A largely nonpolar protein surface poses a problem of fit: a binder must cover exposed hydrocarbon without crowding it, while accommodating the charges and backbone groups around it. The target here, a VRR-NUC domain-containing protein from Acetobacteraceae, offers such a surface across strands, helices and loops. The binder is a 72-residue helical miniprotein.

Target sequence: MNRTEDRLHASVWRFLNYSLPTDALAMSIENRNNGRQEGARRKARGCLAGTPDMMVLWNGRMHFIELKTSDGKIHSSQRILFPILERTGHPVAICRSVEDVHNHLKSCGVPLRAEVMA

Starting binder: MEISDEELLRSFNHPDFAEAFVHQLLKAYSREIREGNKDEFIERVSRFLDRFPVFSPEFKEEVLEKLRERLA

Here is the predicted structure of the unmutated complex.
Amino acid sequence: MNRTEDRLHASVWRFLNYSLPTDALAMSIENRNNGRQEGARRKARGCLAGTPDMMVLWNGRMHFIELKTSDGKIHSSQRILFPILERTGHPVAICRSVEDVHNHLKSCGVPLRAEVMA
Amino acid sequence: MEISDEELLRSFNHPDFAEAFVHQLLKAYSREIREGNKDEFIERVSRFLDRFPVFSPEFKEEVLEKLRERLA
């Protein structure tokens, strides 16, 4: 895990906690350092390889967010899993910035309170 | 590798995910829990989970059971 992805994750996490409505819940699915590591980072959460890094639960759907730095590549398990998530009604986006996350959620109709700064 | 839509969605019903879910609920709603009625909060969580077809009744009950333990 590289520090650039850790910084992106932290920025996205802060954005989500600040911007989501009270009837939405953000969750981190992958191993990220937030001080409560076991509960938030358990790979064995029954999630298959390729499950996105984060999700937003809102209005009956899981809205998935996969974080990638500028040259990150889609793993073969992601190529299998992401289309299934999409066709079952759970949108997925690959996001390289907080702005990408904002745009993804907005395009899905999730109400957001904060504007993206950069 | 081939998995069914149902197998993928079932993976989100794992008990360890229920534990992560409870952890996040307690963080996100700490003020409401502290200032309000815990039984009403648990009922609100129950109704929230019912909105998500992906979650089985067994997953819902596990989340609620863990939540009751943490709020006891």
């Amino acid at each position: 895990m590289n520090r650039t992805e850790d910084r992106l994750h932290a920025s996205v996490w802060r954005f989500l906690n600040y911007s989501l409505p009270t009837d939405a819940l953000a969750m981190s699915i992958e191993n990220r350092n937030n001080g409560r590591q076991e509960g938030a980072r358990r790979k064995a959460r029954g999630c298959l390889a390729g499950t996105p890094d984060m999700m937003v639960l809102w209005n009956g759907r899981m809205h998935f967010i996969e974080l990638k730095t500028s040259d990150g590549k889609i793993h073969s398990s992601q190529r299998i899993l992401f289309p299934i998530l999409e066709r079952t009604g759970h949108p997925v986006a690959i996001c390289r910035s907080v702005e990408d996350v904002h745009n993804h959620l907005k395009s899905c109709g999730v109400p957001l309170r904060a504007e993206v700064m950069a | 590798m081939e998995i069914s839509d149902e197998e993928l969605l079932r993976s989100f019903n794992h008990p360890d995910f229920a534990e992560a879910f409870v952890h996040q609920l307690l963080k996100a709603y700490s003020r409401e829990i502290r200032e309000g009625n815990k039984d009403e909060f648990i009922e609100r969580v129950s109704r929230f989970l019912d909105r998500f077809p992906v979650f089985s009744p067994e997953f819902k009950e596990e989340v609620l059971e863990k939540l009751r333990e943490r709020l006891a």

All structures and binding effects described here come from computation, not measurement. Each design is compared with its parent, the best design up to that point.

## Design 1: D5G/R51Y

Binder Asp5, in helix 1, contacts target Ile84 and Thr88 and forms a salt bridge with Arg87. Binder Arg51, in helix 3, grazes target Gly60. With D5G/R51Y, predicted binding weakens sharply, and the parent stays. No reliable pose emerges. Glycine removes the charge pair and may loosen the helix, but its effect cannot be separated from the tyrosine's.

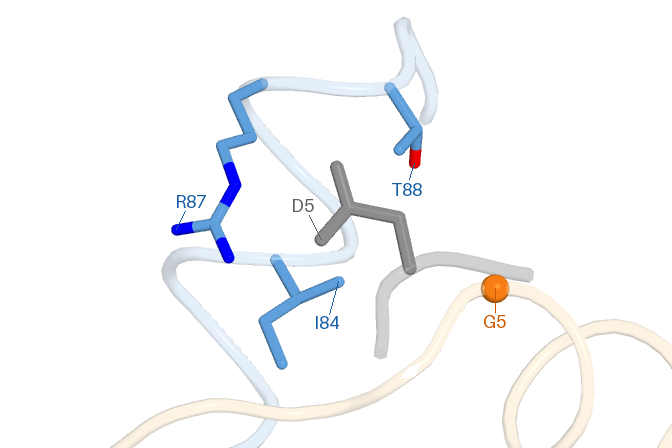
D5G, laid onto the parent's pose, near target Ile84, Arg87 and Thr88, with the old side chain gray, the new one orange and target residues blue. Here and below, any dashes link polar atoms that lie close in one sampled model; the text counts only contacts that most of the models share.

## Design 2: S11M

Binder Ser11, in helix 1, rests against target Leu48. Introducing S11M is expected to lower binding, so it is dropped. Methionine adds target Cys47, but binder Asp5, Leu8 and Leu9 lose target Ile84, Leu81 and Thr88, respectively. Despite gains elsewhere, the longer side chain may shift helix 1 unfavorably.

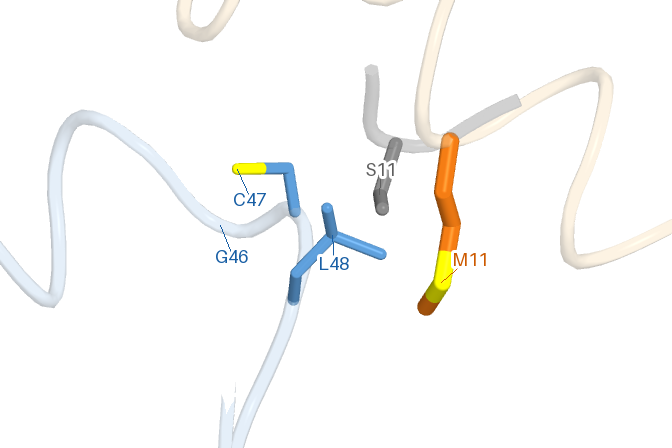
S11M beside target Gly46, Cys47 and Leu48.

## Design 3: F48W

Binder Phe48, in helix 3, lies against target strand residues Leu25 and Leu57. The modelled effect of F48W is improved target engagement, and this design becomes the parent. Tryptophan keeps both leucines and hydrogen-bonds to the backbone of target Asp23. The indole probably suits this boundary because it combines a nonpolar face with an NH donor.

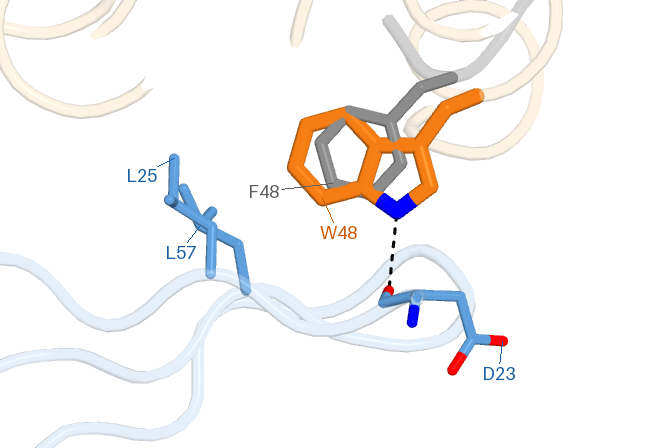
F48W with target Asp23, Leu25 and Leu57.

## Design 4: L25I

Binder Leu25, in helix 2, contacts the target's own Leu25. The sequence containing L25I is predicted to bind more tightly and is carried forward. Isoleucine only brushes that leucine, and binder Phe12 loses target Met55. The contacts do not explain the gain, although a shorter reach might ease crowding.

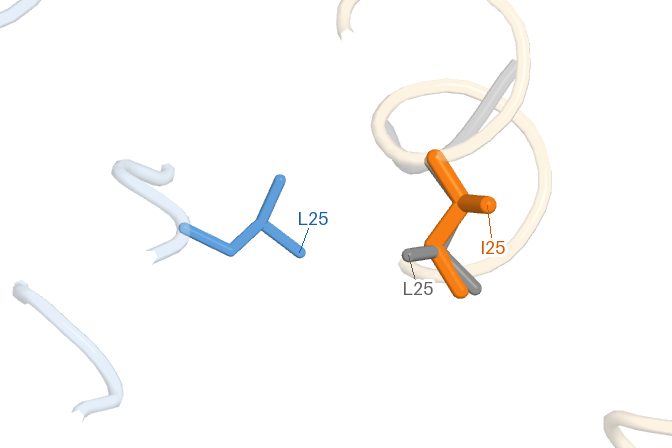
L25I opposite target Leu25.

## Design 5: F12L

Binder Phe12, in helix 1, sits among target Cys47, Thr51, Met62 and Phe64. The F12L variant performs far worse than the parent in the prediction and is discarded. Leucine retains only Met62, and earlier residues in helix 1 lose contacts too. A broad aromatic ring seems necessary to span this pocket.

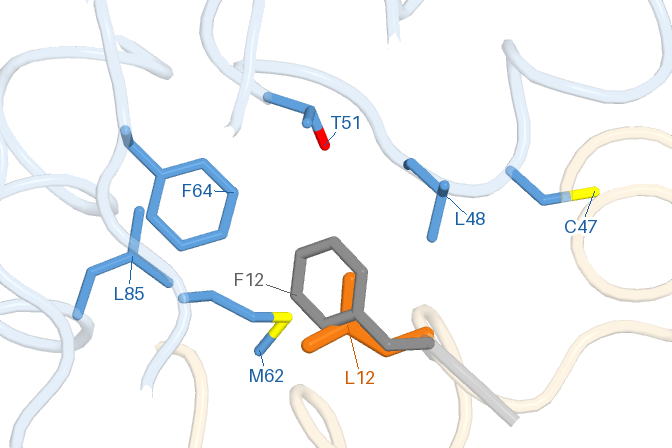
F12L among target Cys47, Leu48, Thr51, Met62, Phe64 and Leu85.

## Design 6: F12M/Y29E

Binder Phe12 occupies that same pocket, while binder Tyr29, in helix 2, hydrogen-bonds to the backbone of target Thr22. For F12M/Y29E, computed affinity is much lower, and the parent stands. The binder has no dependable placement. Methionine lacks the ring and glutamate lacks the hydroxyl donor, so either or both may be responsible.

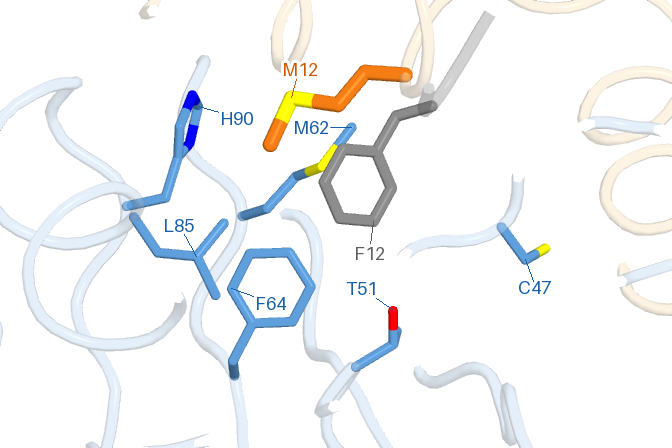
F12M among target Cys47, Thr51, Met62, Phe64, Leu85 and His90.

## Design 7: L9F

Binder Leu9, in helix 1, meets Thr88 on a target helix. With L9F, modelled binding falls steeply, and the substitution is rejected. The pose becomes uncertain, leaving no contacts to interpret. A rigid ring may be too bulky where these helices meet.

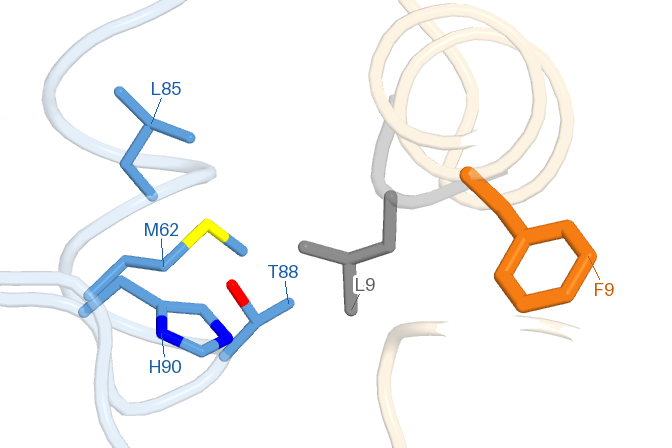
L9F near target Met62, Leu85, Thr88 and His90.

## Design 8: F55H

Binder Phe55, in the loop after helix 3, contacts target Leu57. Introducing F55H is predicted to lower binding greatly, so phenylalanine stays. No trustworthy complex results. Burying a polar imidazole against leucine would plausibly cost hydration without supplying a hydrogen-bond partner.

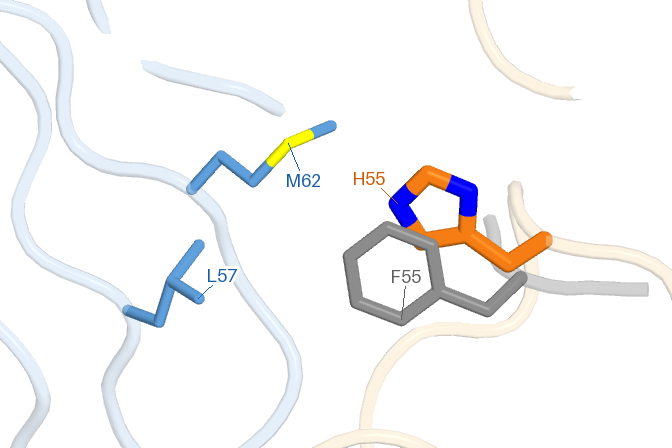
F55H near target Leu57 and Met62.

## Design 9: F52Y

Binder Phe52, in the same loop, covers target Leu57, Trp58, Gly60 and Arg61. Computed engagement with F52Y is comparable to that of the parent, which is retained. Tyrosine preserves these contacts and adds hydrogen bonds to the backbone of target Leu57, Trp58 and Asn59. Those bonds may merely repay the cost of taking the hydroxyl out of water.

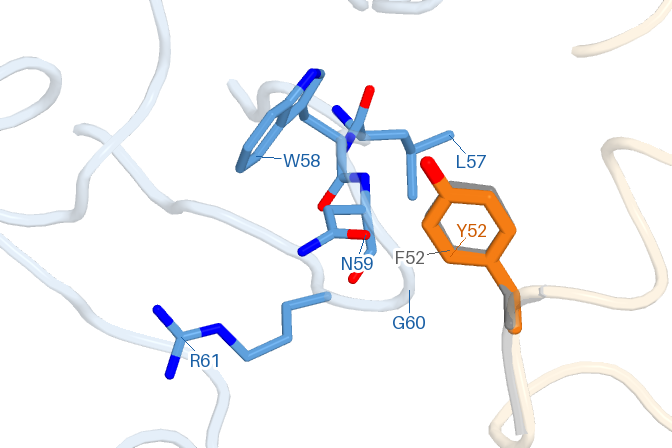
F52Y alongside target Leu57, Trp58, Asn59, Gly60 and Arg61.

## Design 10: S11P/F21S

Binder Ser11 touches target Leu48, and binder Phe21, in helix 2, covers target Leu25, Met27 and Leu57. The sequence containing S11P/F21S is expected to bind far more loosely and is set aside. Its position on the target is unresolved. Proline may distort helix 1 and serine may leave the strands uncovered, but neither effect is isolated.

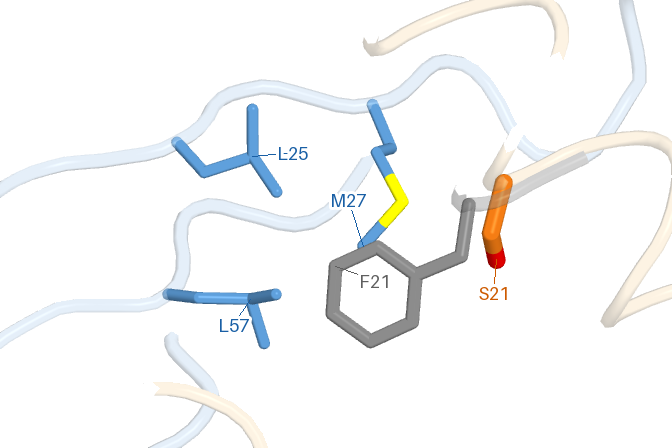
F21S facing target Leu25, Met27 and Leu57.

## Design 11: V54L

Binder Val54, in the loop after helix 3, contacts target Met62. In the model, V54L performs much worse than the parent and is not kept. Leucine still meets Met62, as binder Phe55 now does, while binder Leu8 loses target Leu81 and binder Gln24 loses its hydrogen bond to the target Ala26 backbone. The extra length may displace the binder, though these changes hardly explain so large a loss.

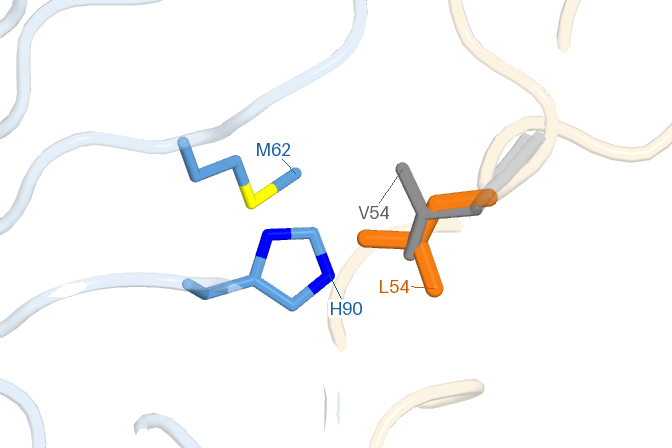
V54L near target Met62 and His90.

## Design 12: H14W

Binder His14, between helices 1 and 2, lies against target Gly46. Predicted affinity for H14W is far lower, leaving the parent in place. Tryptophan contacts target Met62 instead, while binder Ile3 loses target Leu48 and binder Leu8 loses target Leu81 and Ile84. The larger ring appears to settle elsewhere at the expense of helix 1.

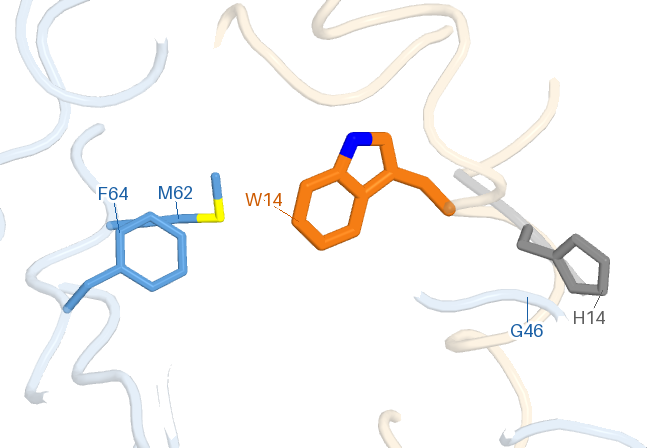
H14W with target Gly46, Met62 and Phe64.

## Design 13: Y29L

Binder Tyr29 reaches from helix 2 to hydrogen-bond with the target Thr22 backbone. With Y29L, computed binding weakens greatly, and tyrosine is retained. Leucine makes no persistent target contact, and binder Asp5 and Asp16 lose target Ile84 and Arg45, respectively. Like the glutamate in design 6, leucine lacks tyrosine's reach and donor, which probably anchor this edge.

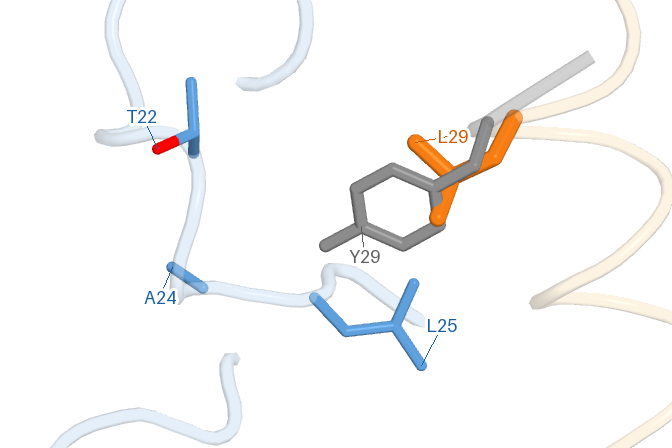
Y29L near target Thr22, Ala24 and Leu25.

## Design 14: D16W/A20L

In helix 2, binder Asp16 contacts target Arg45, and binder Ala20 skims target Met27. Introducing D16W/A20L is expected to reduce binding, so neither is adopted. Tryptophan keeps Arg45 and adds target Cys47, and leucine meets Met27 more fully, but binder Ile3 loses target Leu48 and the Gln24 hydrogen bond disappears. Added bulk or the loss of negative charge beside arginine could be responsible.

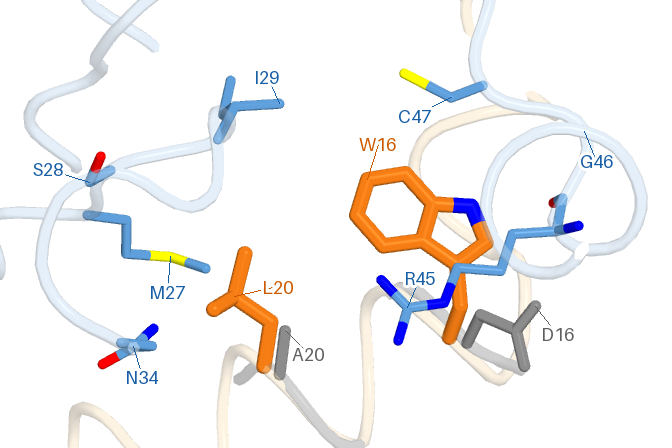
D16W/A20L with target Met27, Ser28, Ile29, Asn34, Arg45, Gly46 and Cys47.

## Design 15: F21W/W48H

Binder Phe21 and Trp48 both cover target Leu25 and Leu57; Phe21 also meets Met27, and Trp48 bonds to the Asp23 backbone. Modelled engagement with F21W/W48H is greatly reduced, and the pair is dropped. No credible pose is obtained. Tryptophan may crowd the strands, or histidine may cover them poorly; the two cannot be distinguished.

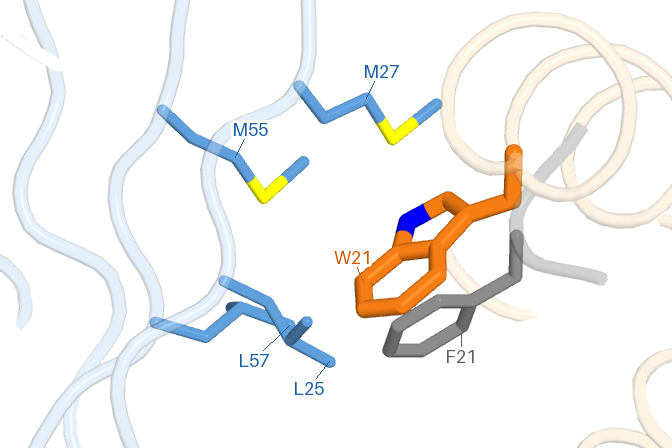
F21W facing target Leu25, Met27, Met55 and Leu57.

## Design 16: R51T

Binder Arg51, in helix 3, makes only glancing contact with target Gly60. The sequence containing R51T is predicted to bind about as tightly as the parent, which stays. Threonine is similarly peripheral, and the Gln24 hydrogen bond is lost without evident cost. Arginine therefore seems dispensable, which points toward Gly5 in design 1 without clearing Tyr51.

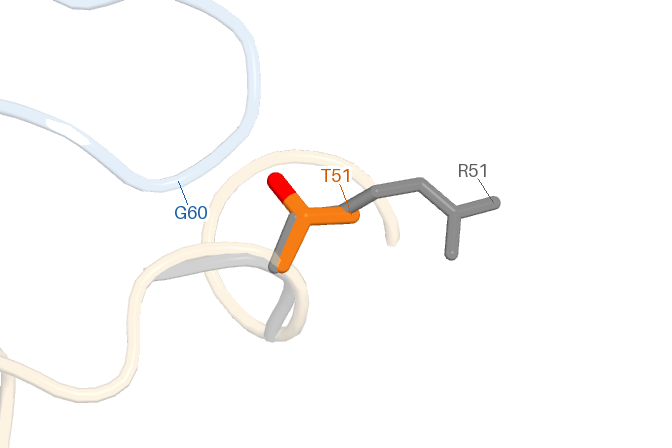
R51T beside target Gly60.

## Design 17: L8V/I25V

Binder Leu8, in helix 1, contacts target Leu81, Ile84 and Leu85, while binder Ile25 brushes target Leu25. The L8V/I25V variant outperforms the parent in the prediction and replaces it. Val8 keeps those partners and also meets target Leu48, Val25 remains in light contact, and the Gln24 hydrogen bond is again absent. Smaller side chains may permit closer seating, but neither valine can be credited alone.

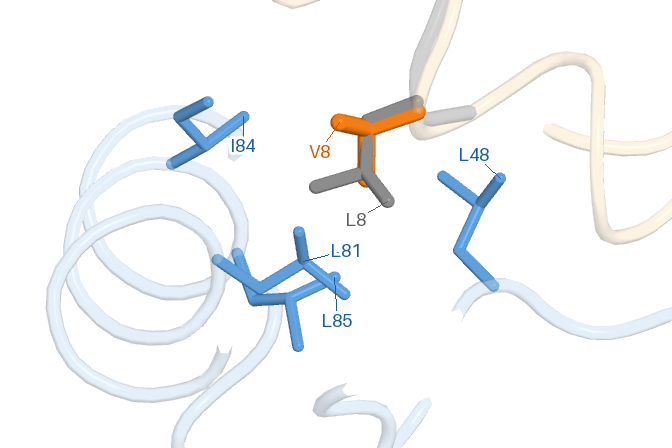
L8V among target Leu48, Leu81, Ile84 and Leu85.

## Design 18: S11Y

Binder Ser11 still lies beside target Leu48. Computed affinity for S11Y is lower than the parent's, so serine remains. Tyrosine extends to target Gly46 and Cys47, but binder Ile3 loses target Leu48, and binder Phe12 loses target Thr51 and Leu85. As with methionine, bulk here seems to trade better-placed helix contacts for loop contacts.

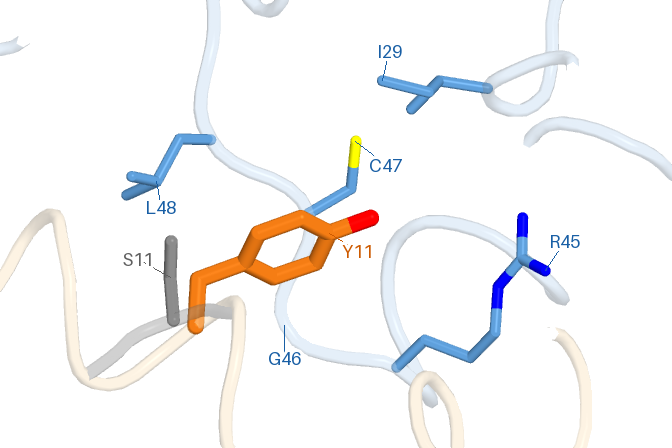
S11Y with target Ile29, Arg45, Gly46, Cys47 and Leu48.

## Design 19: V25W

Binder Val25, in helix 2, lightly touches target Leu25. With V25W, predicted binding weakens, and valine is kept. Tryptophan contacts that leucine more fully, but binder Phe17 and Gln24 lose target Met27, and Phe17 loses a backbone hydrogen bond with target Arg45 while gaining Ile29. The ring probably pushes helix 2 out of position, consistent with compact residues faring better here.

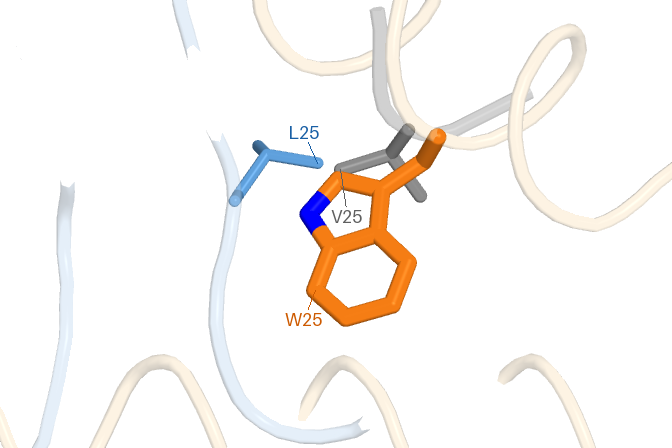
V25W opposite target Leu25.

## The resulting binder

The best design overall is design 17, which carries L8V/L25V/F48W relative to the start. It is predicted to bind far better than the starting binder, with a confidently modelled interface.

Final binder: MEISDEEVLRSFNHPDFAEAFVHQVLKAYSREIREGNKDEFIERVSRWLDRFPVFSPEFKEEVLEKLRERLA

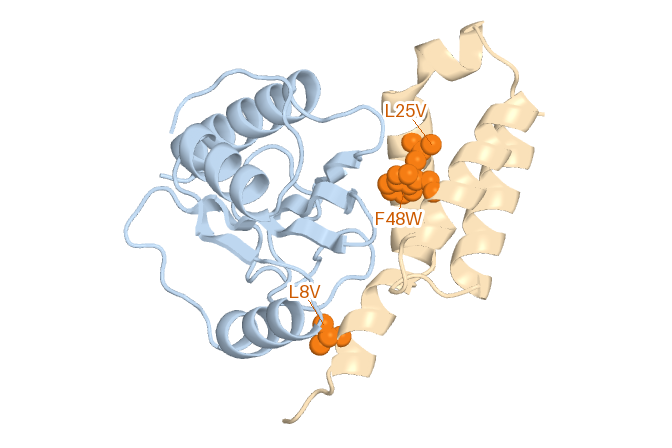
The final complex, with the target pale blue, the binder pale orange and side chains that differ from the start as orange spheres.

## What the target wants

The predictions favor an aromatic core on the binder: phenylalanine at 12 against target Met62 and Phe64, phenylalanine at 55 against target Leu57, and phenylalanine or tyrosine at 52. Binder Phe17 and Phe21 cover the strands around target Met27, although neither is tested alone.

At the rim, they favor binder Trp48 and Tyr29, whose rings carry donors to the target backbone from Thr22 to Ala24. Binder Asp5 pairs with target Arg87, though its contribution is not isolated, while binder position 51 tolerates threonine.

Elsewhere, the predictions favor modest size: valine at binder positions 8 and 25, supported as a pair, with Leu9, Ser11, His14 and Val54 left as they are. They argue against enlarging positions 9, 11, 14, 25 or 54, removing the rings at 12 or 29, and placing a polar ring at 55. Extra contact at one residue is a poor guide when neighboring residues lose theirs.